# Nanobody substitutions against a WD40 domain protein

How can a binder cover exposed aromatic rings while also satisfying the charged groups beside them? This site, on an anaphase-promoting complex subunit 4 WD40 domain-containing protein, posed that problem: burying a ring is generally favorable, but burying an unpartnered charge is costly. All structures and binding outcomes here were computed by structure prediction, not measured.

Target sequence: MAVCGSGTQLQAADRTIKVWRAHDGVLCRTLQGHGHWVNTMALSTDYALRTGAFEPAEATVNAQDLQGSLQELKERALSRYNLVRGQGPERLVSGSDDFTLFLWSPAEDKKPLARMTGHQALINQVLFSPDSRIVASASFDKSIKLWDGRTGRYLASLRGHVAAVYQIAWSADSRLLVSGTSDSTLKVWDVKAQKLTTDLPGHADEVYAVDWSPDGQRVASGGKDKCLRMSLIKEFGACPPEMKMRTNFIFY

Starting nanobody: QVQLVESGGGLVQAGGSLRLSCAASGSISSRNTMGWYRQAPGKERELVAAITDGGITRYADSVKGRFTISRDNAKNTVYLQMNSLKPEDTAVYYCNFVQRPPGFPRGPADEYWGKGTPVTVSS

In silico complex, binder last:
Amino acid sequence: MAVCGSGTQLQAADRTIKVWRAHDGVLCRTLQGHGHWVNTMALSTDYALRTGAFEPAEATVNAQDLQGSLQELKERALSRYNLVRGQGPERLVSGSDDFTLFLWSPAEDKKPLARMTGHQALINQVLFSPDSRIVASASFDKSIKLWDGRTGRYLASLRGHVAAVYQIAWSADSRLLVSGTSDSTLKVWDVKAQKLTTDLPGHADEVYAVDWSPDGQRVASGGKDKCLRMSLIKEFGACPPEMKMRTNFIFY
Amino acid sequence: QVQLVESGGGLVQAGGSLRLSCAASGSISSRNTMGWYRQAPGKERELVAAITDGGITRYADSVKGRFTISRDNAKNTVYLQMNSLKPEDTAVYYCNFVQRPPGFPRGPADEYWGKGTPVTVSS
């Protein structure tokens, strides 16, 4: 029996998720339970893995003064990873056209930790917050749902969109979400307050993609109208004008 | 494009049964989900039942045990058998069809709605 540990890789298949040991490519287990395509998945540690030793605040500090030895950088990256992972194993969340999410511990068990139901239509995207405390899910049912990142327990629904929610993105500080929808609008949500805080200028058609600038001051968006937009979250000073792109959208 | 043709609605007494059907035609992907939603006057549209191309079903709690969704993949037709109907089931019932192109697991999908078929359950 193969033993999975650090260095595990995940692959979404038709209705399953395959867990591979990274160093030799051995299949460790297959996660089954979804009744349709797995559209989206996220690890509790995704943000820490992407940013490594560096926090967003350090991007404004002189990087030359922060250059440490390779060993010091590895130790910082591991510390940030372990802080976000917490006391238990990595957690994985998956979302599907079968209207459900599952929470998993893929390095340890093929059985899910939780089956997360409540959405009334297919799931377009799931994400852990950068601090791994909350899972957000976006659905064709016009809602974003929030779930406890450790247990999968339902926390809240963010309502206000009038059409399918295609994509969401967390701010780096885990406080805000931005959402893009088929109703051509963008909305920013305060997760703790569970309230809409800002309607952003929309697109002429569906919004497929959203993301935050590293400093959290701007949102990039793109959609069916083939436009790339940069929107300020707060209207302070000059705001870049909407920019239309004629080719491939924001990094499709 | 996909066209949806609904049938089977109408007036029925409480405790009675109706069978709704919805046929999809046009450019049909093998990977799709069909379902029924309903909207009562003054209320938001809500899921009643959905069924994937692979036969996995989901029901609203209010209809579990009374309604059965099924589909005929060869005819791209979904059926809703509604038994033990109650006055609170009175609504316009909408057929829903959602499909994704192969290899595009996230982002836009093609969503289609029927025009709706009224169901009235009298006491």
């Amino acid at each position: 029996m193969a033993v999975c540990g650090s260095g595990t890789q995940l692959q979404a298949a038709d209705r399953t998720i395959k867990v591979w040991r990274a160093h030799d490519g051995v299949l460790c287990r297959t996660l089954q339970g979804h009744g349709h395509w797995v559209n989206t998945m996220a690890l509790s540690t995704d943000y820490a893995l992407r940013t490594g030793a560096f926090e967003p605040a350090e991007a404004t500090v002189n990087a030359q003064d922060l250059q440490g030895s390779l060993q010091e950088l590895k130790e910082r990256a591991l510390s940030r990873y372990n802080l976000v992972r917490g006391q238990g194993p990595e957690r994985l969340v998956s979302g599907s056209d079968d209207f459900t999410l599952f929470l998993w511990s893929p390095a340890e068990d093929k059985k899910p930790l939780a089956r997360m139901t409540g959405h009334q239509a297919l799931i377009n995207q799931v994400l852990f917050s950068p601090d791994s405390r909350i899972v957000a899910s976006a659905s064709f049912d016009k809602s974003i749902k929030l779930w406890d990142g450790r247990t999968g327990r339902y926390l809240a629904s963010l309502r206000g969109h009038v059409a399918a929610v295609y994509q969401i993105a967390w701010s780096a500080d885990s406080r805000l979400l931005v959402s893009g929808t088929s109703d051509s609008t963008l909305k920013v949500w305060d997760v703790k307050a569970q309230k809409l805080t800002t309607d952003l200028p929309g697109h002429a058609d569906e919004v497929y993609a959203v993301d935050w600038s590293p400093d959290g001051q701007r949102v990039a968006s793109g959609g069916k109208d083939k436009c790339l937009r940069m929107s300020l979250i707060k209207e302070f000073g000059a705001c870049p004008p909407e920019m239309k792109m004629r080719t491939n959208f924001i990094f499709y | 494009q996909v066209q949806l043709v609904e049938s089977g609605g109408g007036l029925v007494q409480a405790g009675g049964s109706l069978r709704l059907s919805c046929a999809a035609s046009g450019s049909i992907s093998s990977r799709n989900t069909m379902g029924w939603y309903r909207q009562a006057p003054g209320k938001e549209r809500e899921l009643v039942a959905a069924i994937t191309d692979g036969g996995i079903t989901r029901y609203a709690d209010s209809v579990k045990g009374r309604f059965t969704i099924s589909r005929d993949n060869a005819k791209n037709t979904v059926y809703l058998q509604m038994n033990s109907l109650k006055p609170e089931d009175t609504a316009v019932y909408y057929c829903n069809f959602v499909q994704r192109p192969p290899g595009f697991p996230r982002g836009p999908a093609d969503e289609y709605w029927g025009k709706g078929t009224p169901v009235t359950v009298s006491s």

Both chains are numbered sequentially, without an antibody numbering scheme. The target presented Trp37, Phe99 and Phe140 alongside Arg15 and Asp97. Substitutions were all in the nanobody, and each design was compared with the parent, the best design up to that point.

## R100L and E111M

R100L with E111M, both in CDR3, was predicted to be damaging. In the parent, Arg100 formed a salt bridge with target Asp97, and Glu111 lay against target Phe140. Leucine could not replace that charge pairing, but the design had no reliable pose from which to judge either substitution.

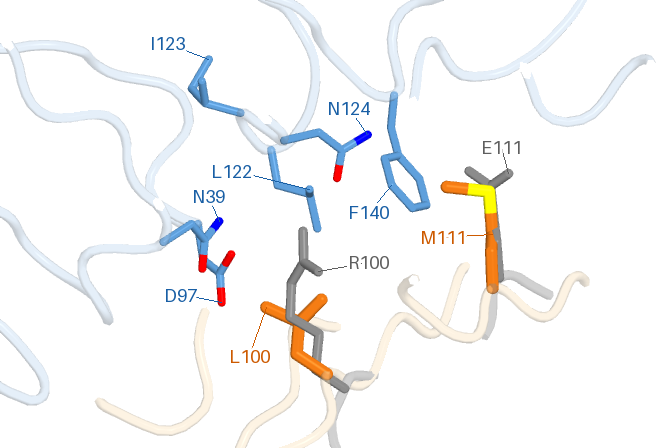
R100L and E111M near target Asp97 and Phe140, with old side chains gray, new ones orange and target residues blue. The close-ups each come from a single predicted structure, whose polar contacts are dashed; the text goes by what most predictions agree on, which may be fewer bonds.

## R100Y and E111M

Predicted affinity fell with R100Y and E111M, and the pose was again uncertain. Tyrosine can donate a hydrogen bond but offers target Asp97 no positive charge. Because both designs contained E111M, the loss could not be assigned to position 100 alone.

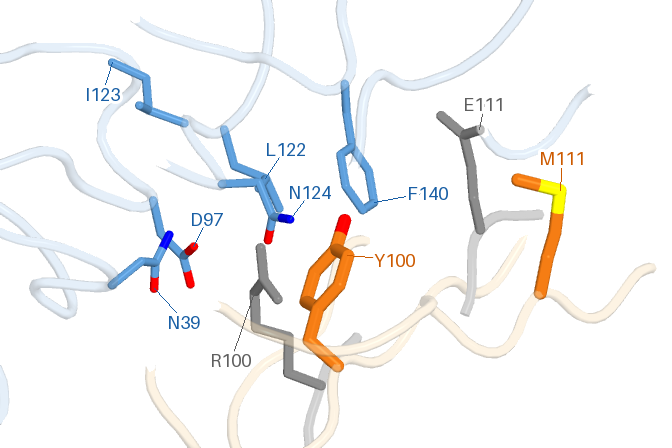
R100Y and E111M near target Asp97, Leu122 and Phe140.

## D53N and G107F

D53N in CDR2 with G107F in CDR3 was predicted to be tolerated, and the parent was kept. Asp53 had formed a salt bridge with target Arg15 and a hydrogen bond with target His36; neutral Asn53 only grazed the histidine. Gly107 had brushed target Asn124, while Phe107 found no steady partner. Binder Arg100 gained contacts with target Asn39 and the Ile123 backbone, possibly compensating.

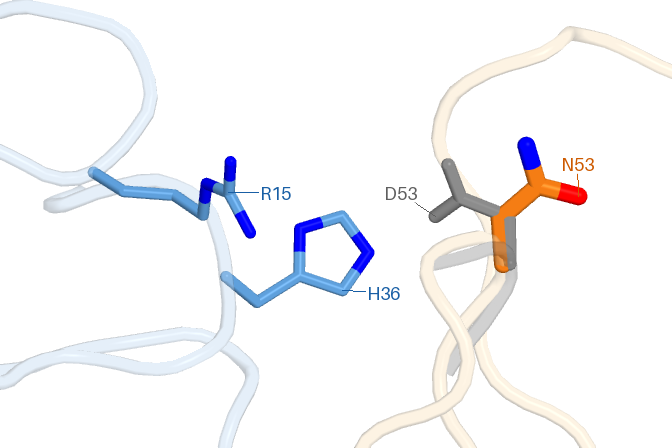
D53N beside target Arg15 and His36.

## R31K, D53L and R100W

The predicted effect of R31K, D53L and R100W was negative. CDR1 residue Arg31 had rested against target Trp37, while Asp53 and Arg100 had paired with target Arg15 and Asp97. Replacing both charged partners with hydrophobic residues was a plausible cause, although no dependable pose emerged to support it.

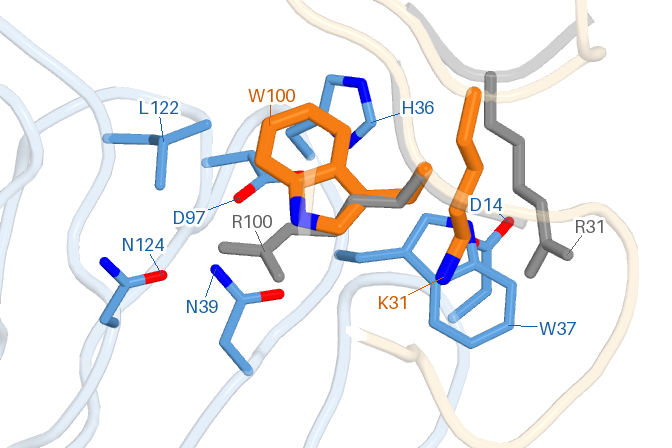
R100W and R31K laid onto the parent's pose, near target Trp37 and Asp97.

## A50T and R106Q

A50T in CDR2 with R106Q in CDR3 was predicted to be damaging. Ala50 had sat against target Phe99, and Arg106 had lightly touched target Asn39 and Thr40. Branched threonine may have fitted poorly beside the ring, but the model could not place this design with confidence.

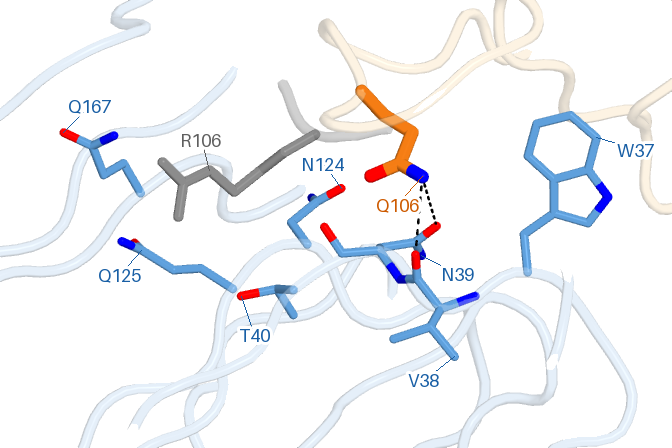
R106Q near target Asn39 and Thr40.

## T52F, I56H and G107R

Predicted affinity rose sharply with T52F and I56H in CDR2 and G107R in CDR3, and this design became the parent. Thr52 had touched only target His36, whereas Phe52 also reached Asp98 and Phe99. His56 preserved isoleucine's contact with target Gly35, and Arg107 had no consistent partner. The hydrogen bond to target His36 passed from binder Asp53 to Thr33. Broader aromatic packing was the likeliest explanation, though T52F was not tested alone.

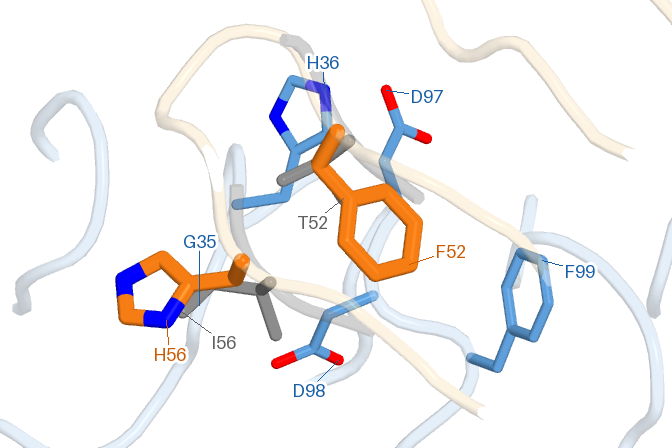
T52F and I56H among target Gly35, His36, Asp98 and Phe99.

## V98M and R106P

The CDR3 pair V98M and R106P was predicted to be advantageous and was carried forward. Val98 had contacted target Leu122; the longer methionine reached Phe140 too. Pro106 settled against the same two residues, where Arg106 had held no steady contact. Binder Arg100 added packing against target Trp37 and Asp97, while Ala109 left target Phe140. Both substitutions suited this nonpolar patch, and proline may also have stiffened the loop.

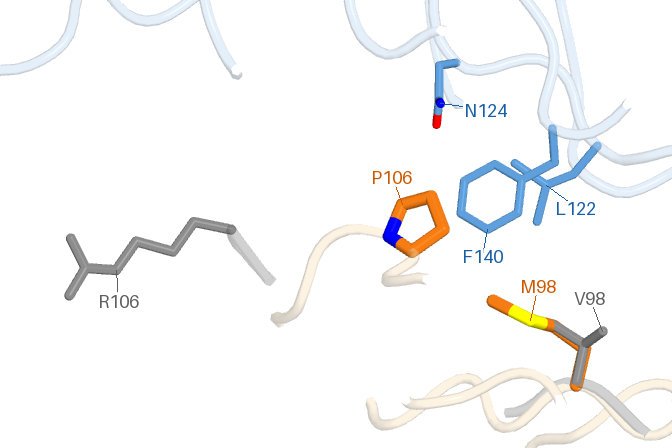
R106P and V98M at target Leu122 and Phe140, with the old binder laid onto the new pose.

## T33R and A50R

T33R in CDR1 with A50R had a strongly negative predicted effect. The nanobody adopted a different pose. Arg33 only skimmed target His36, as threonine had, and Trp37, while Arg50 lost alanine's contact with target Phe99. The original arrangement probably could not accommodate these long, charged side chains.

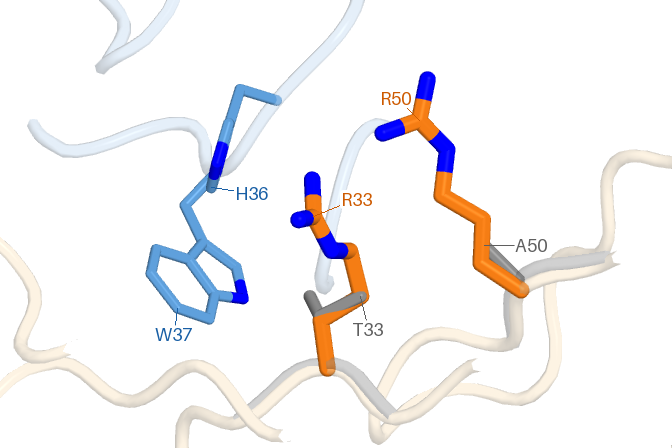
T33R and A50R near target His36 and Trp37, with the old binder laid onto the new pose.

## A50F and R107K

Predicted affinity fell with A50F and R107K. Phe50 still met target Phe99, and Lys107, like arginine, only brushed target Phe140 and Tyr166. However, binder Met98 lost contact with target Leu122. Every larger residue tried at position 50 appeared in a poorer design, suggesting limited room, although each came with another substitution.

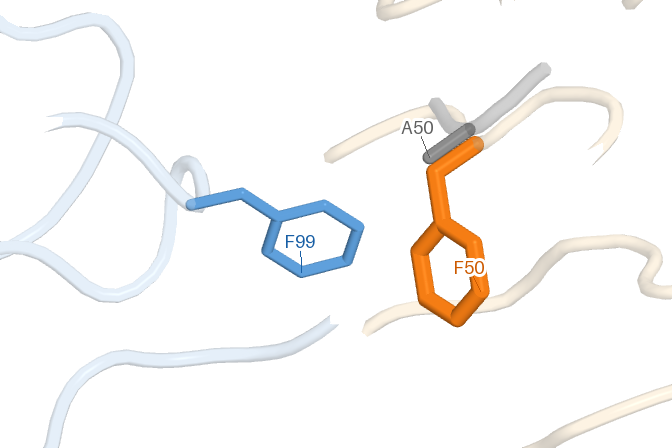
A50F against target Phe99.

## R31V and D53E

R31V with D53E had a positive predicted effect, making this design the parent. Arg31 had paired with target Asp14 but also sat near the like charge of target Arg15. Valine gave up both interactions while staying against target Trp37. Asp53 had by now only marginal contacts; Glu53 made a backbone hydrogen bond with target Arg15 and leaned on His36. Binder Arg58 left target Phe99. Relieved repulsion, glutamate's longer reach or both may have helped.

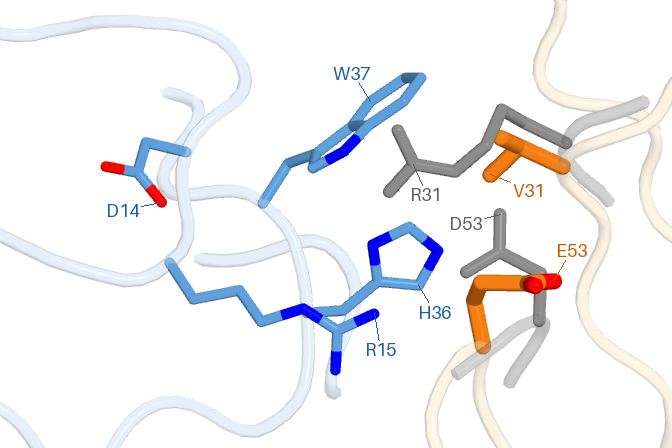
R31V and D53E beside target Asp14, Arg15, His36 and Trp37.

## F52W and R100K

F52W with R100K was predicted to be severely damaging. Trp52 retained phenylalanine's contacts and added target Asp97, hydrogen bonding to its backbone. Lys100 kept the salt bridge to target Asp97 and the contact with Trp37, and hydrogen bonded to Asn39, but no longer packed against Asp97. Binder Glu53 exchanged its bond with target Arg15 for one with His36. These contacts did not explain so large a loss.

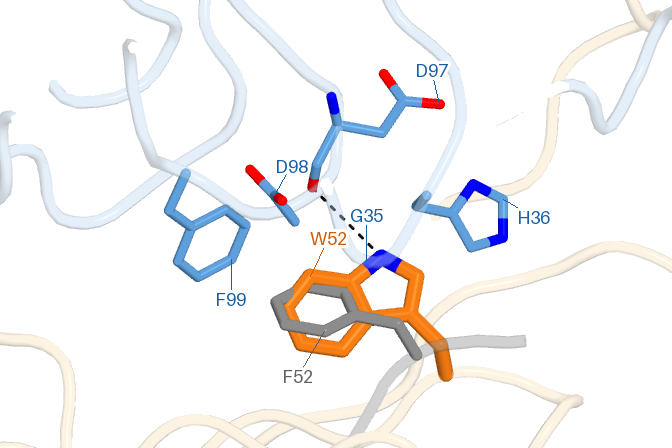
F52W among target His36, Asp97, Asp98 and Phe99.

## R100H and P106N

Predicted affinity fell steeply with R100H and P106N. His100 stayed against target Trp37 and Asp97, but a hydrogen bond replaced arginine's salt bridge. Polar Asn106 lost proline's hold on target Leu122 and Phe140, and binder Pro102 left target Trp37. Weaker charge pairing and lost nonpolar packing could both have contributed.

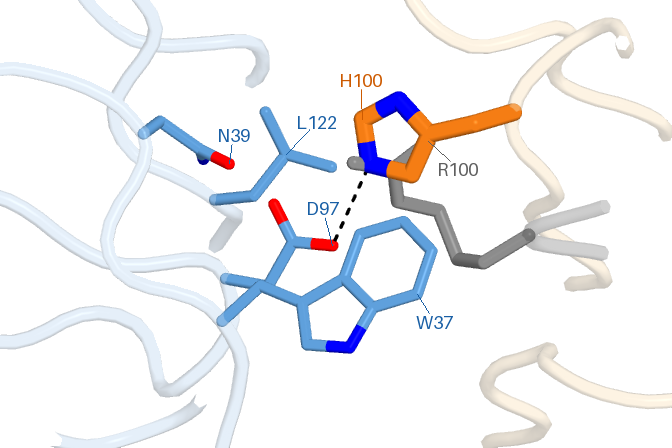
R100H near target Trp37 and Asp97.

## V31P and T33N

The predicted effect of V31P and T33N was negative. Pro31 kept valine's contact with target Trp37, and Asn33 hydrogen bonded to target His36, which threonine had scarcely reached. Binder Arg100 lost its packing against target Asp97, and Pro108 left target Ser182. The new bond apparently did not offset these losses or a possible proline constraint on CDR1.

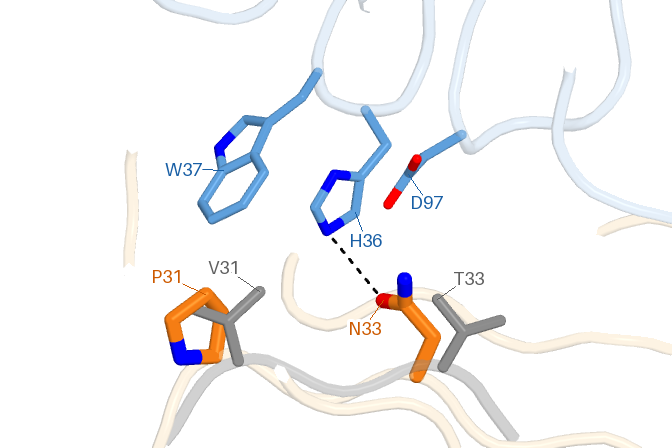
V31P and T33N near target His36 and Trp37.

## E53D and P108D

E53D with P108D in CDR3 was predicted to be tolerated, leaving the parent in place. Asp53 traded glutamate's contacts for a salt bridge with target Arg15. Asp108 lost proline's contacts with target Phe140 and Ser182, but binder Pro106 gained target Asn39 and Asn124, and Arg107 gained target Tyr166. The gains and losses may have balanced.

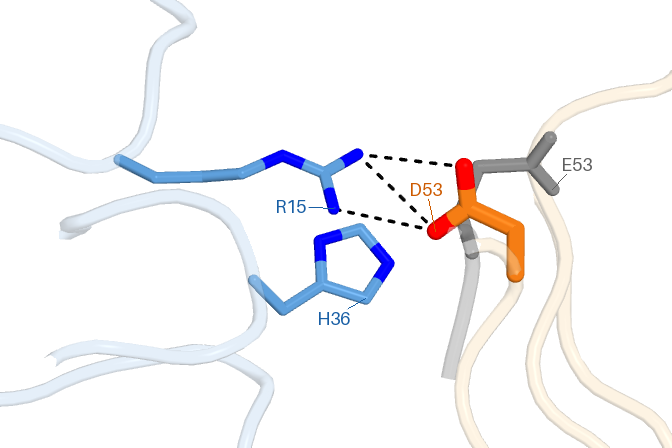
E53D beside target Arg15 and His36.

## T33I and P106M

T33I with P106M was predicted to be highly damaging. Ile33 reached target Asp97, Phe99 and Leu122, where threonine had only grazed His36. Met106 lay against target Asn39 and Asn124 instead of Leu122 and Phe140. Binder Val31 and Glu53 lost their contacts with target Trp37 and Arg15, respectively. Local packing gains seemed to come at the expense of the wider fit.

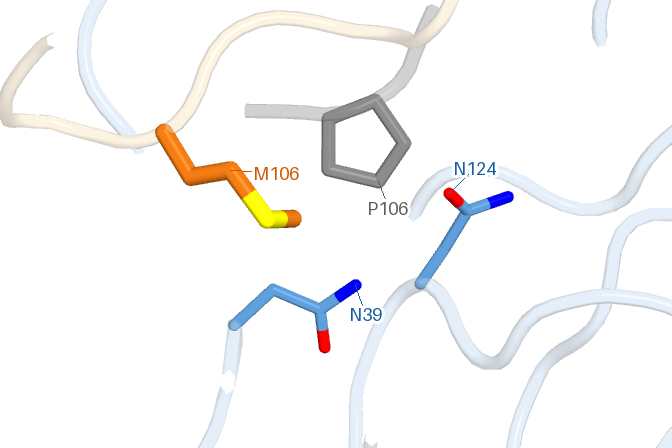
P106M near target Asn39 and Asn124, with the old binder laid onto the new pose.

## What the predictions favored

The best design combined T52F, I56H, G107R, V98M, R106P, R31V and D53E. It had a confidently modelled interface and much higher predicted affinity than the starting nanobody.

Final nanobody: QVQLVESGGGLVQAGGSLRLSCAASGSISSVNTMGWYRQAPGKERELVAAIFEGGHTRYADSVKGRFTISRDNAKNTVYLQMNSLKPEDTAVYYCNFMQRPPGFPPRPADEYWGKGTPVTVSS

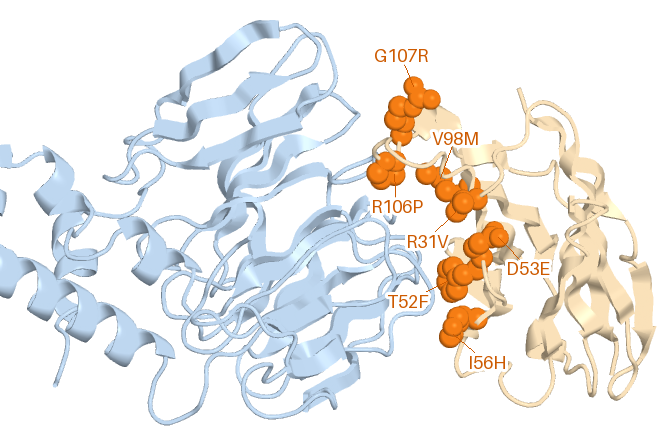
The final complex, with the target pale blue, the binder pale orange and side chains differing from the start as orange spheres.

The predictions favored nonpolar cover for the target's rings: binder Phe52 at His36 and Phe99, Met98 and Pro106 at Leu122 and Phe140, and Val31 and Pro102 at Trp37. They also favored binder Arg100 opposite target Asp97; every design replacing it fared worse, even with lysine. Framework Tyr37 and Leu47, never varied, hydrogen bonded with target Gln120. Binder positions 53, 107 and 108 appeared more permissive.

Since substitutions always came in groups, these preferences remained inferences. The predictions argued against enlarging binder Ala50, replacing Thr33 or Pro106, using tryptophan at position 52, or leaving a positive charge beside target Arg15.